Fitting an antibody to an Aspergillus DUF6891 protein

A glutamate on a helix of the target, a DUF6891 domain-containing protein from Aspergillus, meets three positive side chains of the starting antibody Fv. The structures and binding effects described here, however plausible, are computed rather than measured.

Target: MVAVQSRFIMNASNVNDITQDARLRVRMGLYSRAAILQQLVDIYELPEHGTTVVQQLIQSLWNQQREEESTWPDQPTDVEKLQAAFSRLEDEDRIICRMDYTCCQTCGDAEIGGEANESHTGYCFFHRQDTEAAVRGGGLSLRYSDLEEDSKDESLVHIGRKIAARRREEGLTVDWNGDPRKTIELYPFQWRVRLGRS

Starting design: VH: QVQLVQSGAEVKKPGASVKVSCKGSGYFSGHFSLHWVRQAPGQRLEWIGEIRIQYGTIKYNQKFKGRVTLTVDISASTAYMELSSLRSEDTAVYYCARKNREIPKEIWGQGTLVTVSS VL: DVVMTQSPLSLPVTPGEPASISCRSSQSSRRRRRKIIPNWYLQKPGQSPQLLIYGVSERASGVPDRFSGSGSGTDFTLKISRVEAEDVGVYYCMQFYRSQRTFGQGTKVEIK

The two are predicted to dock like this:
Amino acid sequence: MVAVQSRFIMNASNVNDITQDARLRVRMGLYSRAAILQQLVDIYELPEHGTTVVQQLIQSLWNQQREEESTWPDQPTDVEKLQAAFSRLEDEDRIICRMDYTCCQTCGDAEIGGEANESHTGYCFFHRQDTEAAVRGGGLSLRYSDLEEDSKDESLVHIGRKIAARRREEGLTVDWNGDPRKTIELYPFQWRVRLGRS
Amino acid sequence: QVQLVQSGAEVKKPGASVKVSCKGSGYFSGHFSLHWVRQAPGQRLEWIGEIRIQYGTIKYNQKFKGRVTLTVDISASTAYMELSSLRSEDTAVYYCARKNREIPKEIWGQGTLVTVSS
Amino acid sequence: DVVMTQSPLSLPVTPGEPASISCRSSQSSRRRRRKIIPNWYLQKPGQSPQLLIYGVSERASGVPDRFSGSGSGTDFTLKISRVEAEDVGVYYCMQFYRSQRTFGQGTKVEIK
């Protein structure tokens, strides 16, 4: 689509990249349209007039996702089961749980201690790249640790066992051999999130 | 482009409070955190605290011992820092910064001079 | 508490010559999950700080390739391969640990 006026005109390469990124973020289902737009503005450094074009793109993708949602079974999604397990980990095991948390494991490990209070014993999260893989059908990798200065394998295994147990209790398939150096893998894992109103 | 515009300079007496605002021209997404940093004249940068929008988590530098309160008004795209029980050593330029936690991008406000004098 | 120590604190340079700034953290974690990953900031005269280097060695958008970061463990270095007049200002390293952010003392770079 080409505007005659001074509207932002994206080239073919930009349009494809922005469109795929927008589609992924809509499919994540974790953010409002306004939030997705701002994320894309930051990533692609969109000028003000280009922002309007991308806003319309997001709206179109949102509508397409809404139509797809109507075909999903009326039962808990794997993401809803995950959220239930996260709630139990936080409430009963005092383990901090975060979805789509930071860009990567290094940043997540560095930042998540700021979410903790004195009652917390450990953490569990997956980061943006893990979310992207899950949306694409690649299963979901969970990152975890204790909150100790010098973690011992024994403590790490204890945290991992609690995480794996809560996932299995919700009916999720867990692949973890008890090795604290390995992530806890949820596979198969079908990423489905019903979009909110905004 | 997103910008952060802070409220104007303030002159306060010891024991008073100050509330500095930081308005963004863009939406405050859940992947953002708002940080506050101050710089006393001739001194290093000093981190005051952060508010993480996605989970509402607030963390403060222990040095301020409950004298600082951070808030965010999402609908107004505005963050606030309130510092109470002001002392002369609180005289500084106060900066807000929006950190994007998905990508390594930071936007800083222009700074707000707070002068505490008797 | 974590202490970040910069050296030197004052660095007069001749334009076109290299500059090197070191930063040492008092934290001594050896766990790979909690590595030290400092950022570097430049505060030009009369301006707000700006992100220069993140993740030890990654340049922020728009930062010239004459700037580079390196290091591991507790010892980190910012290098400027050829100092230009626009590079004057105070350079800060910053790290976070358990959600506390700590800046170094700053290194004032100025032209001789």

That glutamate is Glu111. Binder residues are marked VH or VL, unmarked residues are the target's, and numbering is sequential along each chain. Each variant modifies the incumbent, the best design so far, and its substitutions carry forward only if it takes over.

VH His31 hydrogen-bonds to Tyr31, Asp100 and Arg128, while VL Ile37 rests against Thr106 and Ala110. How do asparagine in place of VH His31 and threonine in place of VL Ile37 change affinity?

Prediction: Probably very little, so the incumbent stays. Both smaller residues largely lose touch with the target. New contacts elsewhere, including a bond from VH Lys59 to the Ala116 backbone, may compensate.

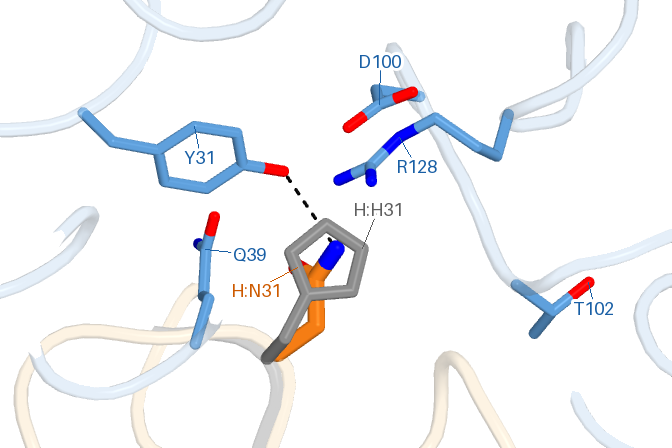
Asparagine (orange) in place of VH His31 (gray), with target residues including Tyr31, Asp100 and Arg128 in blue. Only one of the repeated predictions is pictured each time, with dashes for its possible hydrogen bonds; a bond that most other predictions lack is treated as absent in the text.

VH Tyr55 lies against Arg98 and bonds to the Met99 backbone, and VH Glu102 salt-bridges Arg25 and Arg128. Do phenylalanine in place of VH Tyr55 and histidine in place of VH Glu102 weaken or strengthen the grip?

Prediction: They strengthen it, and both are kept. Phenylalanine touches Arg98, Tyr101 and Glu115. Histidine settles against Tyr31 and Thr102 and hydrogen-bonds to Asp100 and Arg128. Closer packing may outweigh the lost salt bridges, though either substitution could be responsible.

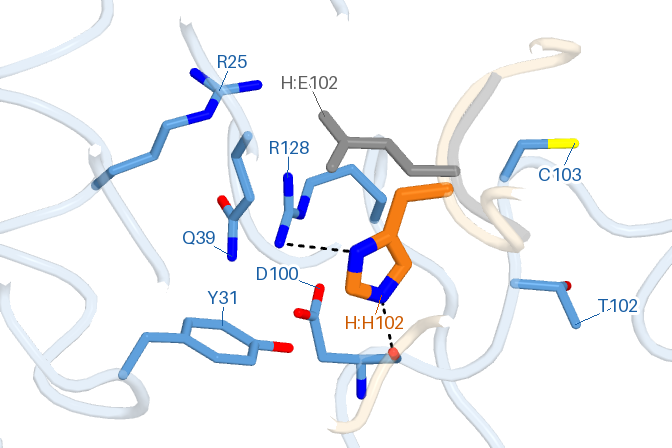
Histidine in place of VH Glu102, with Arg25, Asp100 and Arg128.

VH Lys59 bonds to the Gly114 backbone, and VH Arg98 salt-bridges Asp42. Does histidine in place of each compromise binding?

Prediction: Yes, severely. VH His59 preserves the Gly114 bond, but VH His98, shorter and mostly neutral, loses Asp42. The broken salt bridge is the likelier cause.

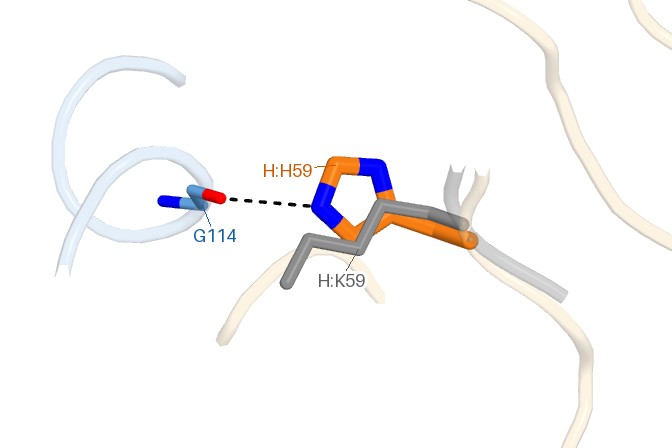
Histidine in place of VH Lys59, with Gly114.

VH Phe32 touches Gln38 and Asp42, VH Phe55 touches Arg98, Tyr101 and Glu115, VH Thr57 bonds to Glu115, and VL Arg31 pairs with Glu149. Is a variant with arginine, asparagine, aspartate and tyrosine in their respective places an improvement?

Prediction: No, it is a step backward. VH Arg32 salt-bridges Asp42 and VL Tyr31 lies along Leu147 to Glu149, but VH Asn55 and VH Asp57 disengage. Losing a ring and bringing negative charge toward Glu115 may both hurt.

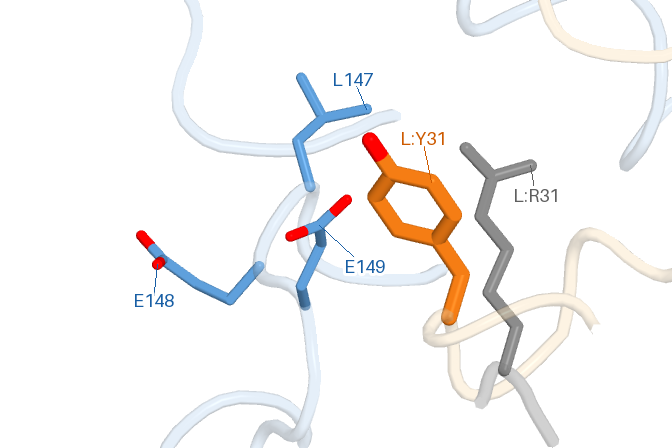
Tyrosine in place of VL Arg31, with Leu147, Glu148 and Glu149.

VH Phe32 leans on Gln38 and Asp42, and VH His102 bonds to Asp100 and Arg128. Are histidine in place of VH Phe32 and tyrosine in place of VH His102 an upgrade?

Prediction: No, a downgrade. VH His32 bonds to Asp42 and VH Tyr102 to Tyr31, but the bonds to the Asp100 and Arg128 side chains disappear. Histidine, able to donate and accept hydrogen bonds through separate nitrogens, may suit that pair better.

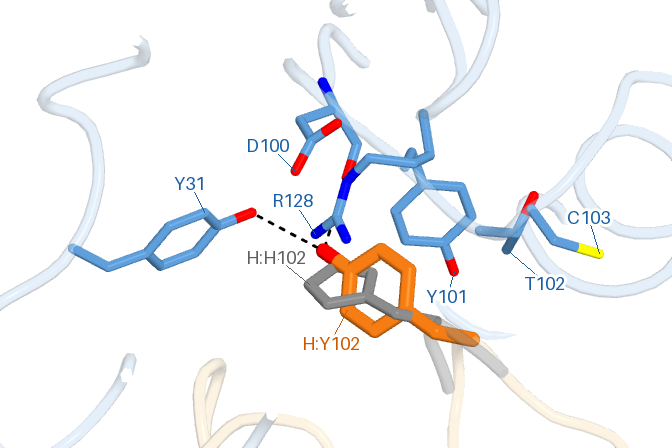
Tyrosine in place of VH His102, with Tyr31, Asp100 and Arg128.

VH Gly26 grazes Gln38, while VL Arg34 contacts Asp109 and Leu147 and bonds to the Glu148 backbone. Is the target held less tightly with glutamine in place of VH Gly26 and tyrosine in place of VL Arg34?

Prediction: Yes, less tightly. Glutamine adds little, and tyrosine retains only Leu147. This acidic patch plausibly prefers arginine, although replacing glycine may also strain the VH loop.

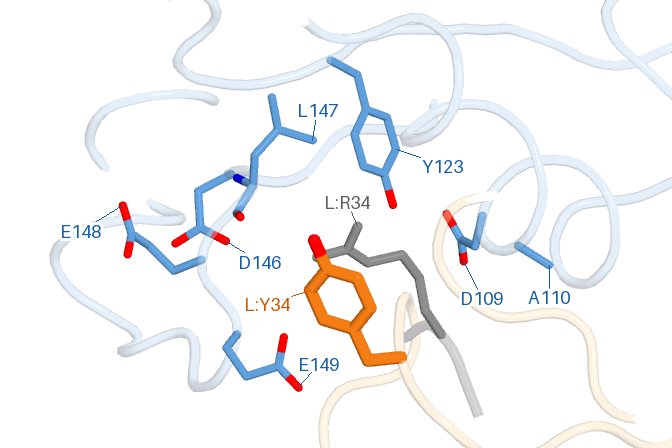
Tyrosine in place of VL Arg34, with Asp109, Leu147 and Glu148.

VL Arg31 salt-bridges Glu149, and VL Lys35 has no lasting contact. What do glycine in place of VL Arg31 and glutamine in place of VL Lys35 do to affinity?

Prediction: They probably raise it, and this variant takes over. VL Gly31 bonds to Glu149 backbone to backbone. Glycine's flexibility may permit that approach, and shedding two charges may ease repulsion within this arginine-rich loop.

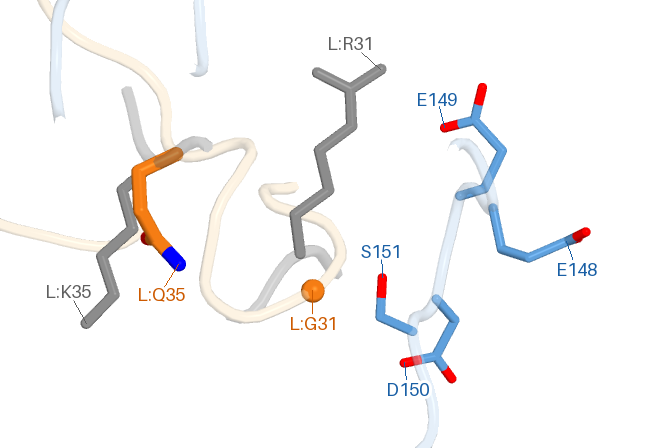
Glycine in place of VL Arg31 and glutamine in place of VL Lys35, with Glu148 to Ser151.

VH Phe28 has no regular target partner, and VL Arg30 rests on Glu149. Do serine in place of VH Phe28 and glutamine in place of VL Arg30 loosen or tighten the grip?

Prediction: They loosen it. Glutamine only brushes Glu149, and VH Tyr27 loses Ala34, Ala35 and Gln38. The phenylalanine may have been bracing its neighbor.

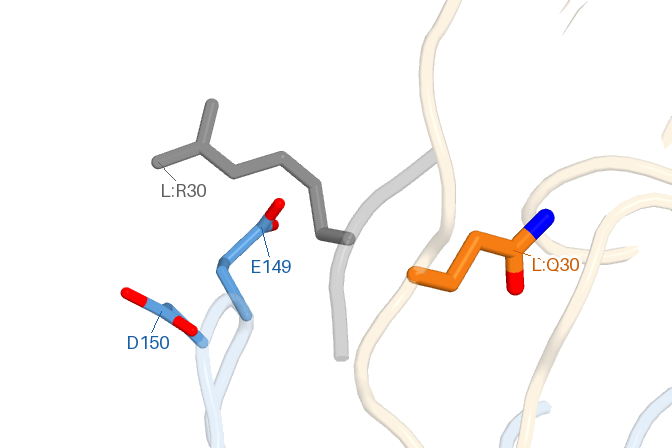
Glutamine in place of VL Arg30, with Glu149 and Asp150.

VH His31 now touches Gln39, and VL Arg30 still touches Glu149. Do threonine in place of VH His31 and lysine in place of VL Arg30 compromise binding?

Prediction: Yes, they do. Threonine meets Tyr31, and lysine reaches Glu149 and Asp150. Other contacts come and go, offering no clear explanation.

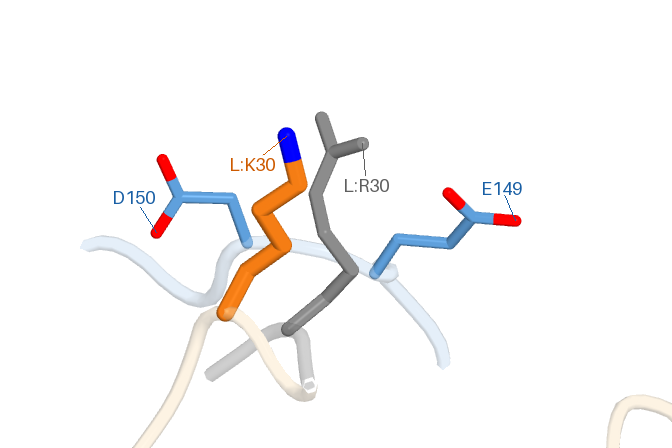
Lysine in place of VL Arg30, with Glu149 and Asp150.

VH Arg98 pairs with Asp42, and VL Arg30 lies against Glu149. Do glycine in place of VH Arg98 and serine in place of VL Arg30 improve on the incumbent?

Prediction: No, they are a large step backward. The modelled complex is too uncertain to read contacts from, but a second steep decline without VH Arg98 suggests its salt bridge matters.

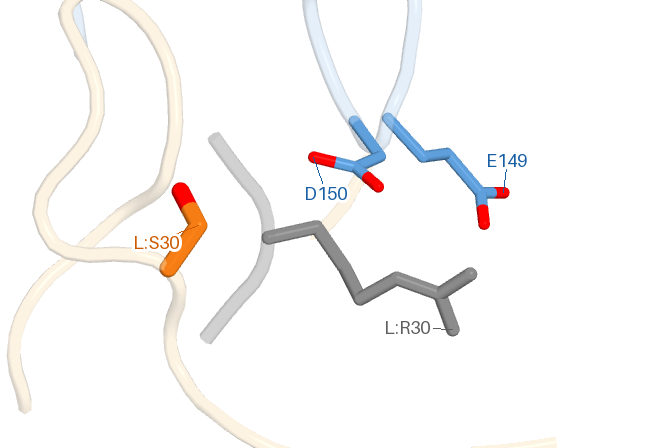
Serine in place of VL Arg30, with Glu149 and Asp150.

VH Ser29 touches Ala35, VH Arg101 holds Tyr101 and salt-bridges Glu111, VL Arg30 touches Glu149, and VL Ile36 lacks a stable contact. Are leucine, histidine, glutamine and asparagine in their respective places an upgrade?

Prediction: No, a major downgrade. Leucine adds Gln38, but glutamine scarcely reaches Glu149 and asparagine remains unengaged. VH His101 loses Tyr101 and trades the Glu111 salt bridge for a hydrogen bond, plausibly the main cost among the four substitutions.

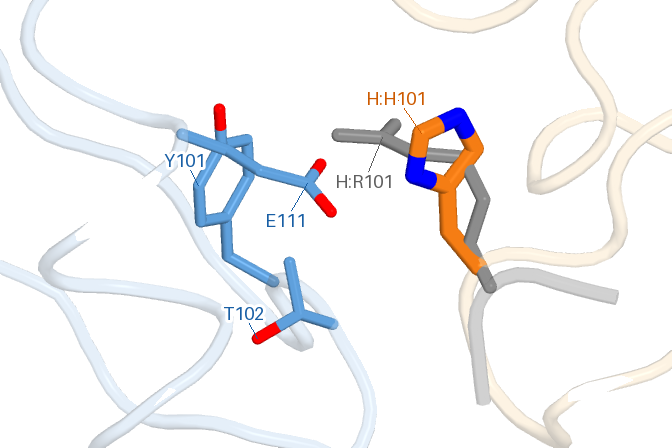
Histidine in place of VH Arg101, with Tyr101, Thr102 and Glu111.

VL Arg30 contacts Glu149, and VL Ile37 contacts Thr106. Is the target bound less tightly with serine in place of VL Arg30 and histidine in place of VL Ile37?

Prediction: No, about equally, so the incumbent remains. Serine bonds to Asp150, and histidine keeps Thr106. The serine's apparent tolerance here further implicates losing VH Arg98 in the earlier decline.

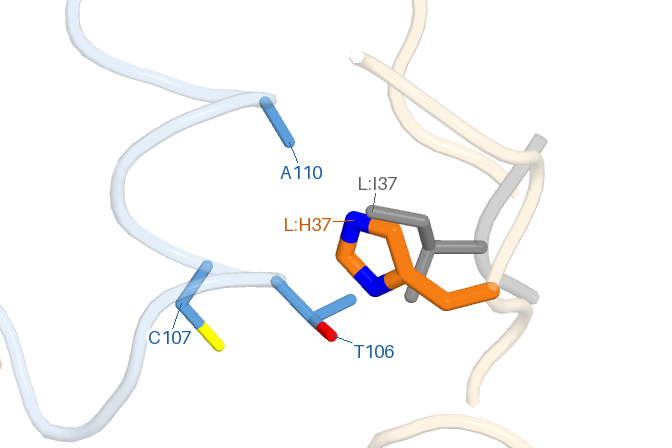
Histidine in place of VL Ile37, with Thr106, Cys107 and Ala110.

VH His31 touches Gln39 and VH Phe32 touches Gln38 and Asp42, while VH Gly30 and VH Pro104 make no lasting contact. How does affinity respond to glutamate in place of VH Gly30, isoleucine in place of VH His31, tyrosine in place of VH Phe32 and leucine in place of VH Pro104?

Prediction: It probably rises, and all four are kept. Glutamate meets Tyr31, isoleucine spans Tyr31 and Gln39, and leucine covers Cys103 and Cys107. Tyrosine preserves the ring's packing while adding hydrogen bonds to Gln38 and Asp42. Those bonds and the added nonpolar contact may share the credit.

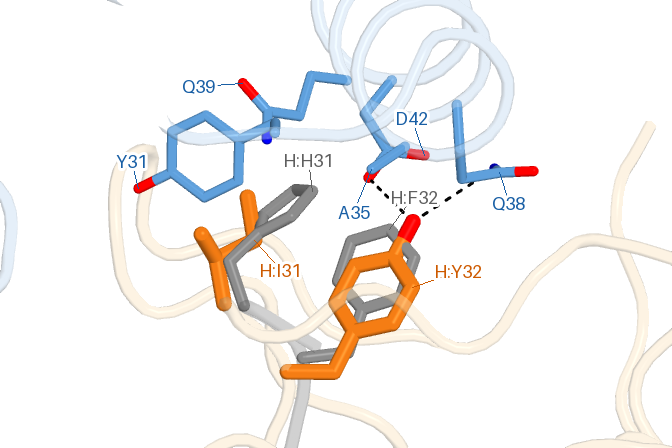
Tyrosine in place of VH Phe32 and isoleucine in place of VH His31, with Tyr31, Gln38, Gln39 and Asp42.

VH Tyr27 covers Ala34 and Ala35, while VL Arg33 touches Ser145 and bonds to the Tyr144 backbone. Do threonine in place of VH Tyr27 and leucine in place of VL Arg33 weaken or strengthen the hold?

Prediction: They weaken it. Threonine keeps a backbone bond to Gln38 but leaves the alanines. Leucine gains Leu156, yet its nonpolar side chain cannot bond to Tyr144. Either loss could be responsible.

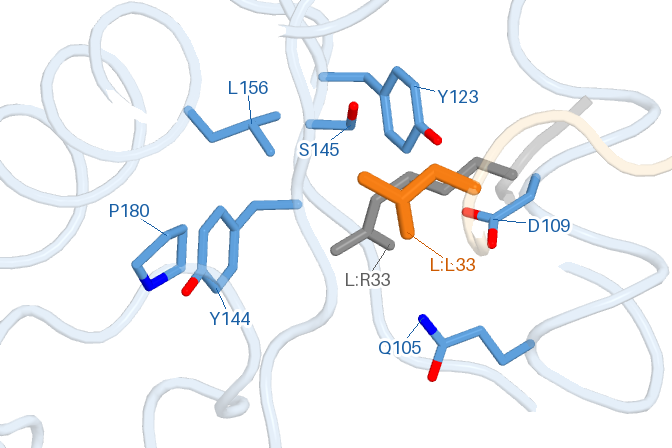
Leucine in place of VL Arg33, with Tyr144, Ser145 and Leu156.

VH Glu30 touches Tyr31, VH Arg52 salt-bridges Glu111 and Glu115, VH Lys59 touches Gly114, and VH Leu104 covers Cys103 and Cys107. Do leucine, aspartate, tyrosine and isoleucine in their respective places compromise binding?

Prediction: Yes, severely. The antibody shifts, taking VH Leu30 to Pro180 and both VH Asp52 and VH Tyr59 to Gln105, while VH Ile104 disengages. Reversing a charge that faced two glutamates is the likeliest trigger.

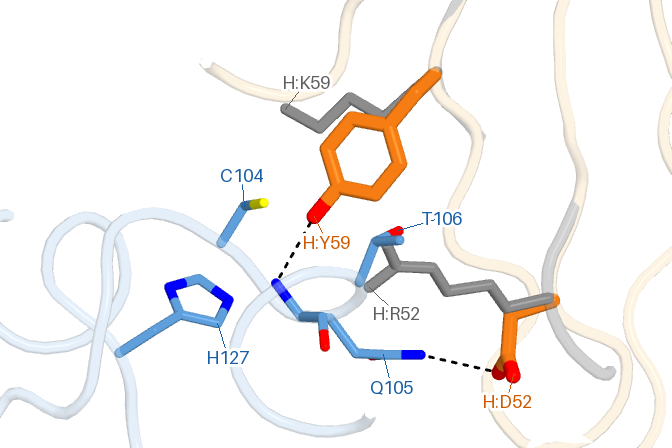
Aspartate in place of VH Arg52 and tyrosine in place of VH Lys59, with Cys104 and Gln105, the old binder overlaid on the new pose.

The best design, predicted to bind far better than the start, carries VH Glu30, VH Ile31, VH Tyr32, VH Phe55, VH His102, VH Leu104, VL Gly31 and VL Gln35.

Final design: VH: QVQLVQSGAEVKKPGASVKVSCKGSGYFSEIYSLHWVRQAPGQRLEWIGEIRIQFGTIKYNQKFKGRVTLTVDISASTAYMELSSLRSEDTAVYYCARKNRHILKEIWGQGTLVTVSS VL: DVVMTQSPLSLPVTPGEPASISCRSSQSSRGRRRQIIPNWYLQKPGQSPQLLIYGVSERASGVPDRFSGSGSGTDFTLKISRVEAEDVGVYYCMQFYRSQRTFGQGTKVEIK

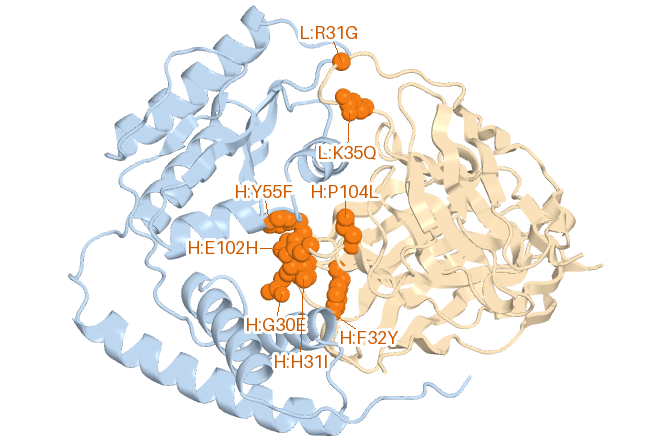
The final complex, with the target pale blue, the binder pale orange and the changed side chains as orange spheres.

Because substitutions came in groups, preferences at single positions are inferences. The predictions favor long, positive side chains at the target's acidic helices: VH Arg98 at Asp42, and VH Arg52 and VH Arg101 at Glu111. Around these anchors they favor aromatic rings at VH positions 27, 32 and 55, nonpolar side chains at VH positions 31 and 104, and VH His102 beside Asp100 and Arg128. In VL, they favor a flexible glycine at position 31 and arginines at 33 and 34 that bond to the target's backbone.

They argue against shortening or reversing the charged anchors, placing an acid opposite Glu115, and removing a possible loop support such as VH Phe28 merely because it makes no direct contact.